# Shaping a minibinder around a target tryptophan

A tryptophan stands out on the surface of a NIPSNAP domain-containing protein from Streptomyces botrytidirepellens. It projects from a helix beside a β-strand, and that helix and strand were where a 65-residue minibinder sat at the start of this run.

Target sequence: MLYLVYTFEATEYARRRLPEFWEWMRDRNEWFYAGLGMVQGTGWRIETSSSLLLIHHEVAFADDSGLAEYRAALAARGRDPAWEQRRLEQDRWYRIVRRGTHTSPPVPLDLPAAASRNGSRRDGRGRYLTGPRPRRALMNVDENPVDAARSQGEAAAG

Starting binder: MEIVTKEEMRELHRENLGSAEIYFEFADKGSPIVTMFIFRDGKISEYQAELTFDEFSELLSVRDY

Modelled complex:
């Protein structure tokens, strides 16, 4: 599994309207991910240790080919002004404060990485949404993820 | 993994602030499915509940300090 990982900071507008924010996010994600068959799953995590509302969003791919296909599809969609206008609605609700990629597989009971001492703390939790999926390849290439998102299409994820 | 009620999840969160991680996804019917991991005494416990948007927002407000 290869993951695109984003960190969103909820705006003041969103923080004052949380139920509406979650509803908007559901509808937006349904629209955004529609027809993106290379996406294996998405994940969302609330950072509970922050005085801000930070939301970590993960987009899972089987491999680099799936990620490349995703980036190309978003670039194509982004050339449509109507699509781009709707994507930019997210600026009312959140801003992207960090993005990257990683290849950490889900680990039952969360044994630390081979050299890690920080025990059960998983690397962004690589969470599967409904449990492990049979199609998940045994992604054991857990080297350095590609840092920094590359295109505006990647900035639009989530 | 343990399925819990909204009240149980809220209490677990309150009792374990700083050592809980909250994940969510949207169910087919549009309600968030919330998973909470609690890291305590070198163990990871996993709890899950389906919440309304209002209930989810209330769960998150427990950490408002």

Every structure and verdict here came from computation, with no affinity measured.

The tryptophan was the target's Trp22. The binder's second helix lay across it, while the binder's first strand paired with the target's backbone at Trp44 and Ile46. A script chose the swaps, making each round's changes on the best binder so far, the working design.

## Round 1: A20S, E25A, F26M and F53W

According to the structural model, A20S, E25A, F26M and F53W together decreased binding. The variant had no reliable placement on the target. The binder's Phe26 had rested on target Met25 and Arg26, and its Phe53 on target Pro19, Trp22, Glu23 and Arg26. Replacing both rings may have spoiled that fit, but no single swap could be blamed.

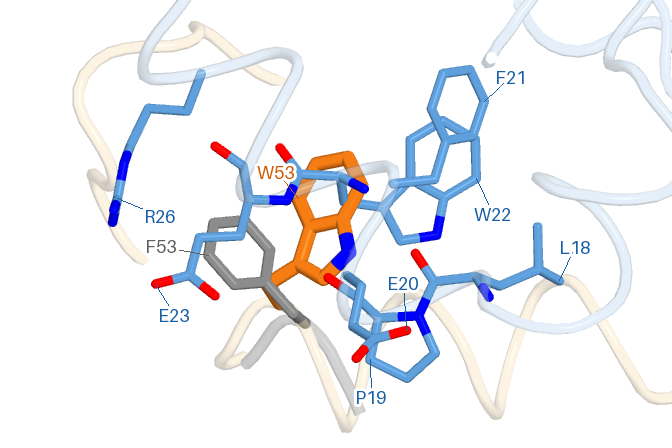
F53W, overlaid on the earlier pose near target Pro19, Trp22, Glu23 and Arg26, with the old side chain gray, the new one orange and target residues blue. Each close-up shows one of several predicted models, with close polar atoms joined by dashes; the description keeps to bonds found in a majority of the models.

## Round 2: S57A

Introducing S57A sharply decreased predicted affinity, leaving no trustworthy pose. The binder's Ser57, on the second helix, had nestled against target Leu18 and Pro19 and hydrogen-bonded to Trp22. Alanine is essentially serine without its hydroxyl, so that bond was the likely loss.

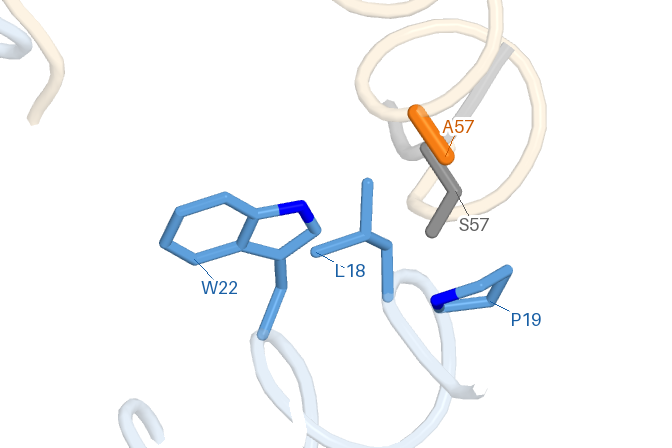
S57A beside target Leu18, Pro19 and Trp22.

## Round 3: Y65L

With Y65L, modelled binding rose. Tyrosine at the binder's C-terminus had found no lasting partner, whereas leucine settled against target Thr48. The pose shifted, and binder Arg63 stopped leaning on that threonine. A compact, nonpolar side chain may have suited this target loop better. Leu65 joined the working design.

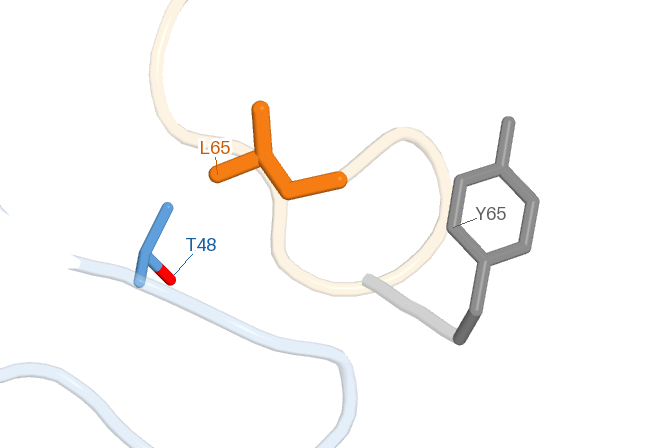
Y65L near target Thr48, with the old binder overlaid on the new pose.

## Round 4: H13F, Y23D, F26W and D64G

Against the working design, H13F, Y23D, F26W and D64G raised predicted affinity. On the binder's first helix, Phe13 reached target Thr48, which histidine had not steadily done. On the first strand, Trp26 kept the old contacts with target Met25 and Arg26 and added Trp22. Binder Asp23 gave up tyrosine's contact with target Pro132 but stayed against Arg45, now with a complementary charge. Gly64, in the binder's tail, only grazed target Arg15.

The binder also moved, and its Ala20, Ile22 and Arg63 gained contacts with target Thr48. The credit could not be divided, and all four swaps were kept.

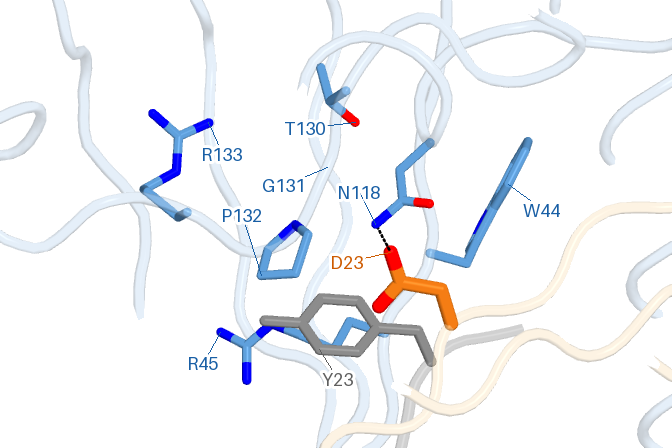
Y23D among target Trp44, Arg45 and Pro132.

## Round 5: E21D, F24S, F37H and D54Y

The model predicted far weaker binding for E21D, F24S, F37H and D54Y, and could not place the variant with confidence. The binder's Phe24 had sat among target Trp22, Trp44, Ile46 and Ile55, a hydrophobic patch that a small, polar serine would fill poorly. That made F24S the leading suspect, though unproven. Of the other binder residues replaced, Glu21 had brushed target Arg45 and Thr48, Asp54 had touched Pro19, and Phe37 had lacked a regular partner.

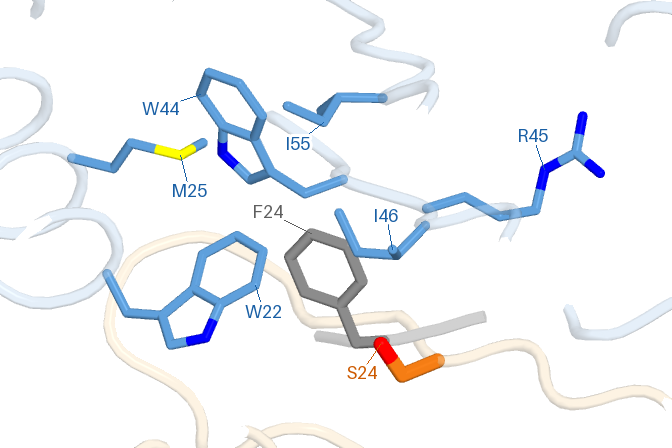
F24S facing target Trp22, Trp44, Ile46 and Ile55.

## Round 6: F24G and E25D

Introducing F24G and E25D greatly reduced computed affinity, again without a dependable pose. The binder's Glu25 had only skimmed target Arg127, so the missing ring at binder position 24 was the likelier cause. Glycine is also a poor strand former and may have loosened the backbone pairing with target Trp44.

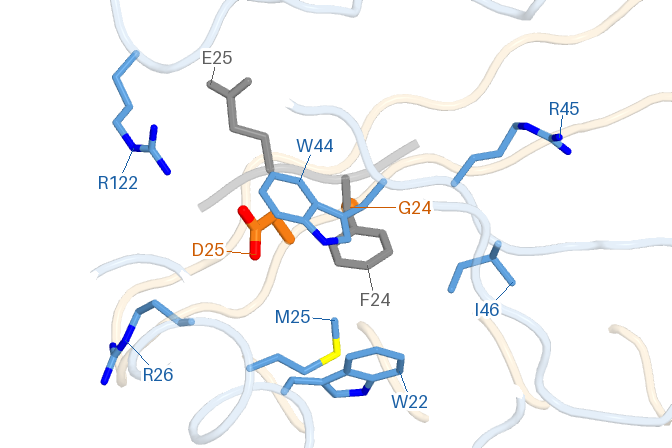
F24G and E25D, overlaid on the earlier pose near target Trp22, Trp44, Ile46 and Arg122.

## Round 7: F56Y

With F56Y, binding dropped steeply in the model, and no convincing pose emerged. The binder's Phe56, on the second helix, had pressed against target Trp22 and Ile46. Tyrosine adds only a hydroxyl, which suggested that this greasy spot lacked room for it or a partner to hydrogen-bond with.

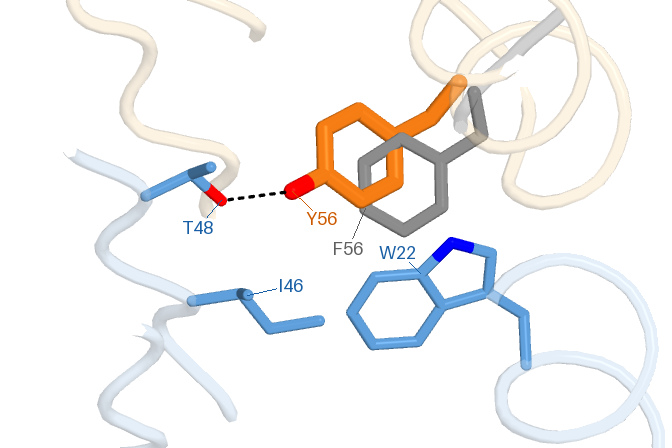
F56Y next to target Trp22, Ile46 and Thr48.

## Round 8: F24L, E25D, I44T and R63P

Relative to the working design, F24L, E25D, I44T and R63P lowered predicted affinity. The binder's Leu24 kept the backbone bond to target Trp44, but of phenylalanine's packing partners it retained only Trp22. Binder Pro63 lost arginine's hydrogen bond to the target's Thr48 backbone. Binder Asp25 scarcely met target Arg122, and position 44 stayed clear of the target.

As the pose shifted, contacts with target Arg45, Ile46 and Leu53 were lost elsewhere. Leucine seemed a partial substitute for the ring, though the other swaps clouded the comparison.

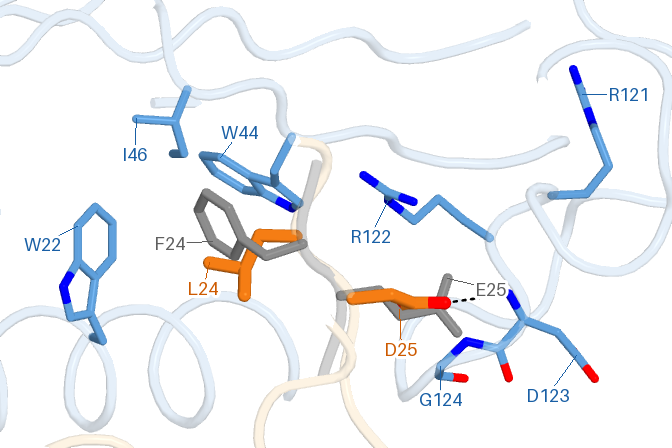
F24L and E25D with target Trp22, Trp44, Ile46 and Arg122.

## Round 9: E21Q

According to the model, E21Q increased binding. Glutamate on the binder's first strand had made only glancing contact with target Arg45 and Thr48. Glutamine lay against Arg45, and the binder's Asp23 gained a salt bridge to the same arginine. Removing one of two neighboring negative charges may have let the other pair more cleanly. Gln21 was carried forward.

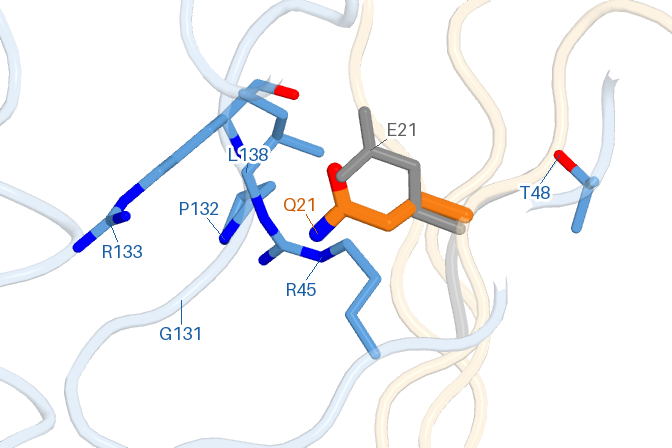
E21Q near target Arg45 and Thr48.

## Round 10: A20M

Introducing A20M cut predicted affinity substantially. At the start of the binder's first strand, methionine preserved alanine's backbone hydrogen bond to target Thr48 and added side-chain contact with it. However, the pose changed and binder Phe13 left Thr48, while binder Arg63 gained a bond to the target's Ser50 backbone. The long side chain may have crowded out a better arrangement.

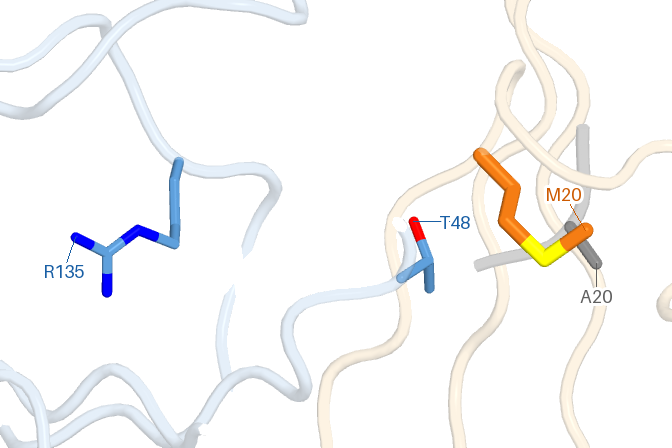
A20M with target Thr48 and Arg135.

## Round 11: L60R

With L60R, modelled binding fell a long way. The binder's Leu60, on the second helix, had covered target Trp22 and Ile46. Arginine turned instead to a target loop, hydrogen-bonding to the Ser51 backbone and touching Leu53, which binder Leu65 lost in the shifted pose. The new bond apparently did not repay the lost hydrophobic packing.

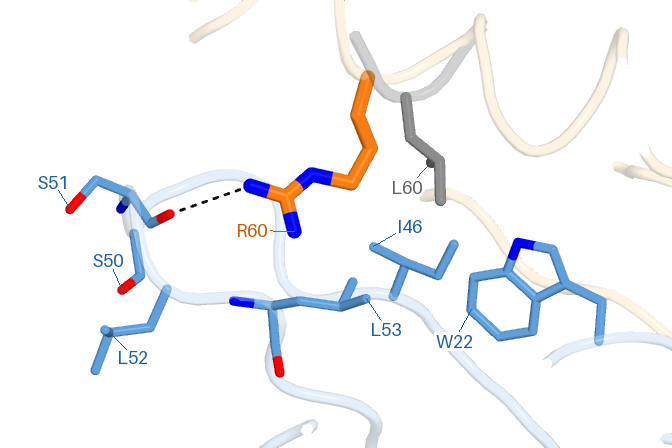
L60R among target Trp22, Ile46, Ser51 and Leu53.

## Round 12: K6F

Compared with the working design, K6F raised computed affinity. Neither lysine nor phenylalanine at this spot on the binder's first helix held any steady contact with the target. Elsewhere, binder Ile44 picked up target Leu111, and binder Trp26 lost target Trp44. These contacts did not explain the gain, but Phe6 was kept.

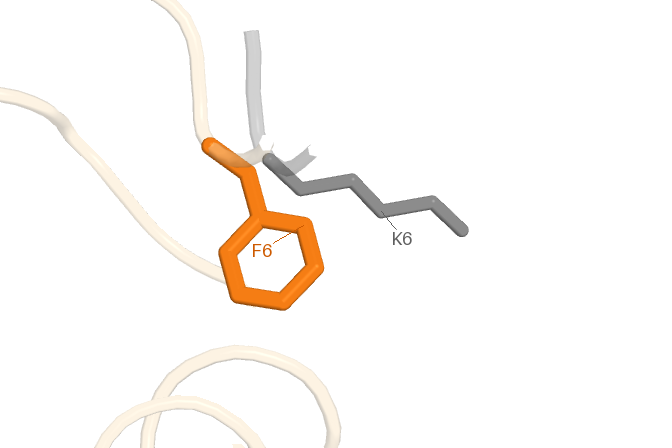
K6F, with no target residue close enough to draw.

## Round 13: D54K

In the structural model, D54K left binding about the same. Aspartate on the binder's second helix had rested on target Pro19, which lysine merely brushed. With a shift in pose, the backbone of binder Lys29 gained a bond to target Arg26, and binder Ile44 left target Leu111. Charge seemed to matter little beside the uncharged proline, and Asp54 stayed.

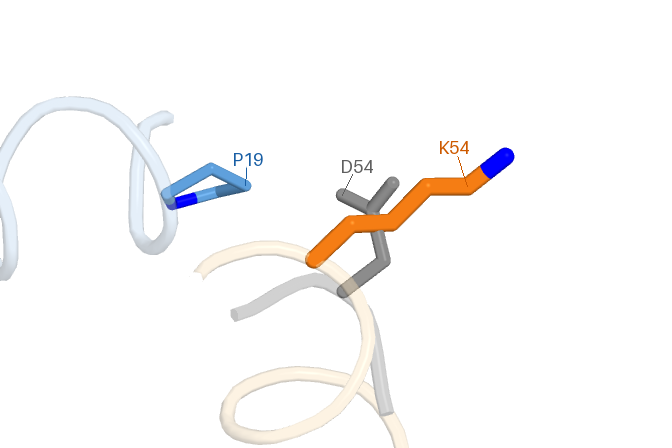
D54K beside target Pro19.

## Round 14: S19N and P32A

Introducing S19N and P32A increased predicted affinity. The binder's Ser19, in a loop, had grazed target Arg135, but neither Asn19 nor Ala32, on the second strand, had a lasting partner. The pose adjusted, so that binder Trp26 regained target Trp44 and binder Gly30 lost its backbone bond to target Arg26. The benefit was presumably indirect, and both swaps entered the working design.

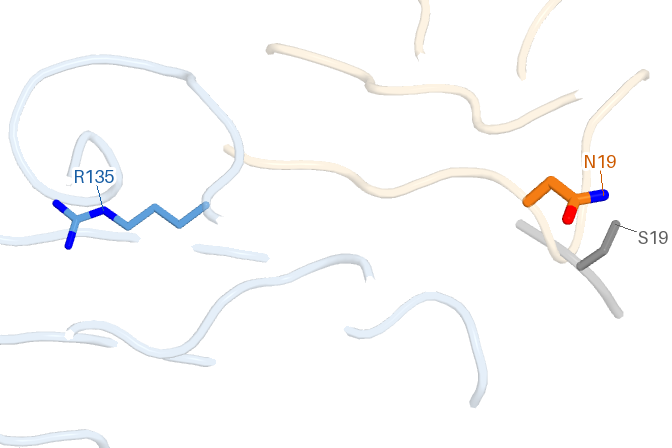
S19N near target Arg135.

## Round 15: A20V and I44V

With A20V and I44V, modelled binding held roughly steady. The binder's Val20 maintained the backbone bond to target Thr48, and the pose shifted. On the binder's third strand, Val44 touched target Pro132, where isoleucine had lacked a consistent contact. Valine's short side chain may have avoided the crowding suspected with methionine at position 20, although the two swaps could have offset each other. Neither was kept.

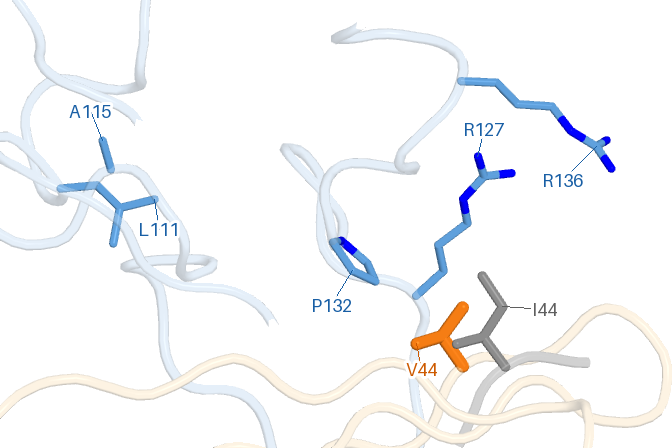
I44V with target Leu111, Arg127 and Pro132.

## Round 16: D54K

On the updated working design, D54K kept predicted affinity near baseline. Lysine again made lighter contact with target Pro19 than aspartate had, supporting the idea that this binder position contributed little. Asp54 remained.

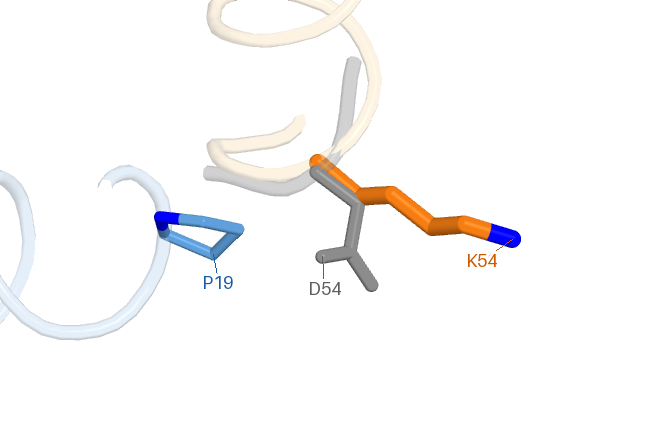
D54K and target Pro19.

## Round 17: I33R, F53L, L60G and L65K

According to the model, I33R, F53L, L60G and L65K greatly decreased binding. The binder's Leu53 kept target Glu23 and Arg26 but lost Pro19 and Trp22. Binder Gly60 hardly reached target Leu18 and Trp22 and no longer covered Ile46. Binder Lys65 gave up target Ser51 and Leu53, while position 33 stayed off the interface.

In the altered pose, binder Trp26 also came off target Trp22, among other changes. Stripping so much nonpolar contact probably caused the decline, though no swap was isolated.

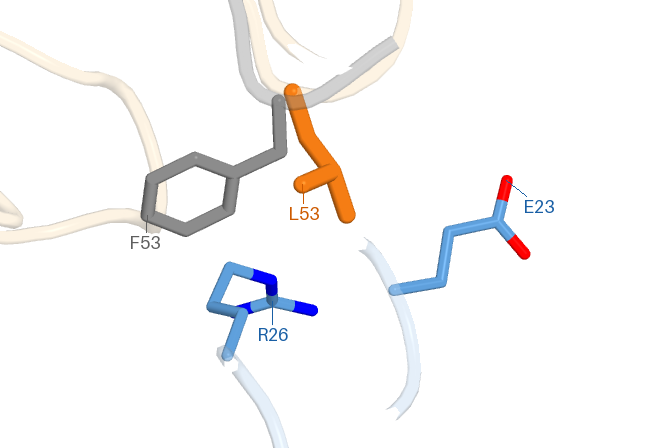
F53L near target Glu23 and Arg26, with the old binder overlaid on the new pose.

## The final design

The best design came from round 14 and carried K6F, H13F, S19N, E21Q, Y23D, F26W, P32A, D64G and Y65L. It was predicted to bind far better than the starting binder, with a confidently modelled interface.

Final binder: MEIVTFEEMRELFRENLGNAQIDFEWADKGSAIVTMFIFRDGKISEYQAELTFDEFSELLSVRGL

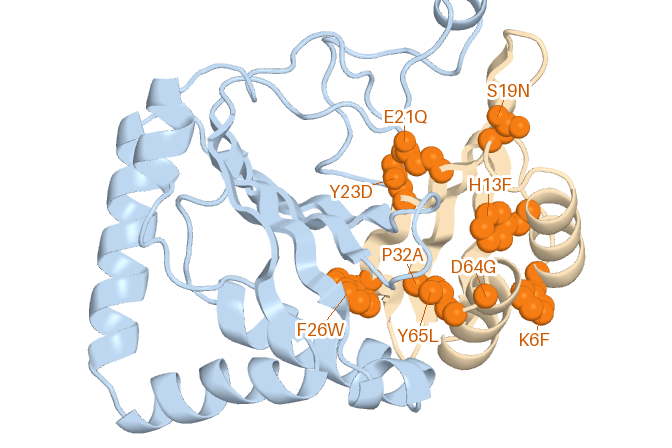
The final complex, with the target pale blue, the binder pale orange and side chains that differ from the start as orange spheres.

## What this target wants

Above all, the predictions favored hydrophobic cover for target Trp22 and Ile46, supplied by the binder's Ile22, Phe24, Trp26, Phe53, Phe56 and Leu60. They also favored serine at binder position 57, hydrogen-bonded to Trp22. Backbone bonds from binder Ile22 and Phe24 paired the strands, while binder Ala20 and Arg63 held target Thr48.

Around that core, the preferred design offered target Arg45 a neutral Gln21 beside an acidic Asp23. It met the target's loop with nonpolar side chains, Phe13 on Thr48 and Leu65 on Ser51 and Leu53. Binder position 54 tolerated either charge.

The predictions argued against removing the hydroxyl at binder position 57, adding one at 56, placing arginine at 60 or putting a long side chain at 20. Shrinking Phe24 or replacing Phe53 also looked costly, though those swaps were only tried alongside others.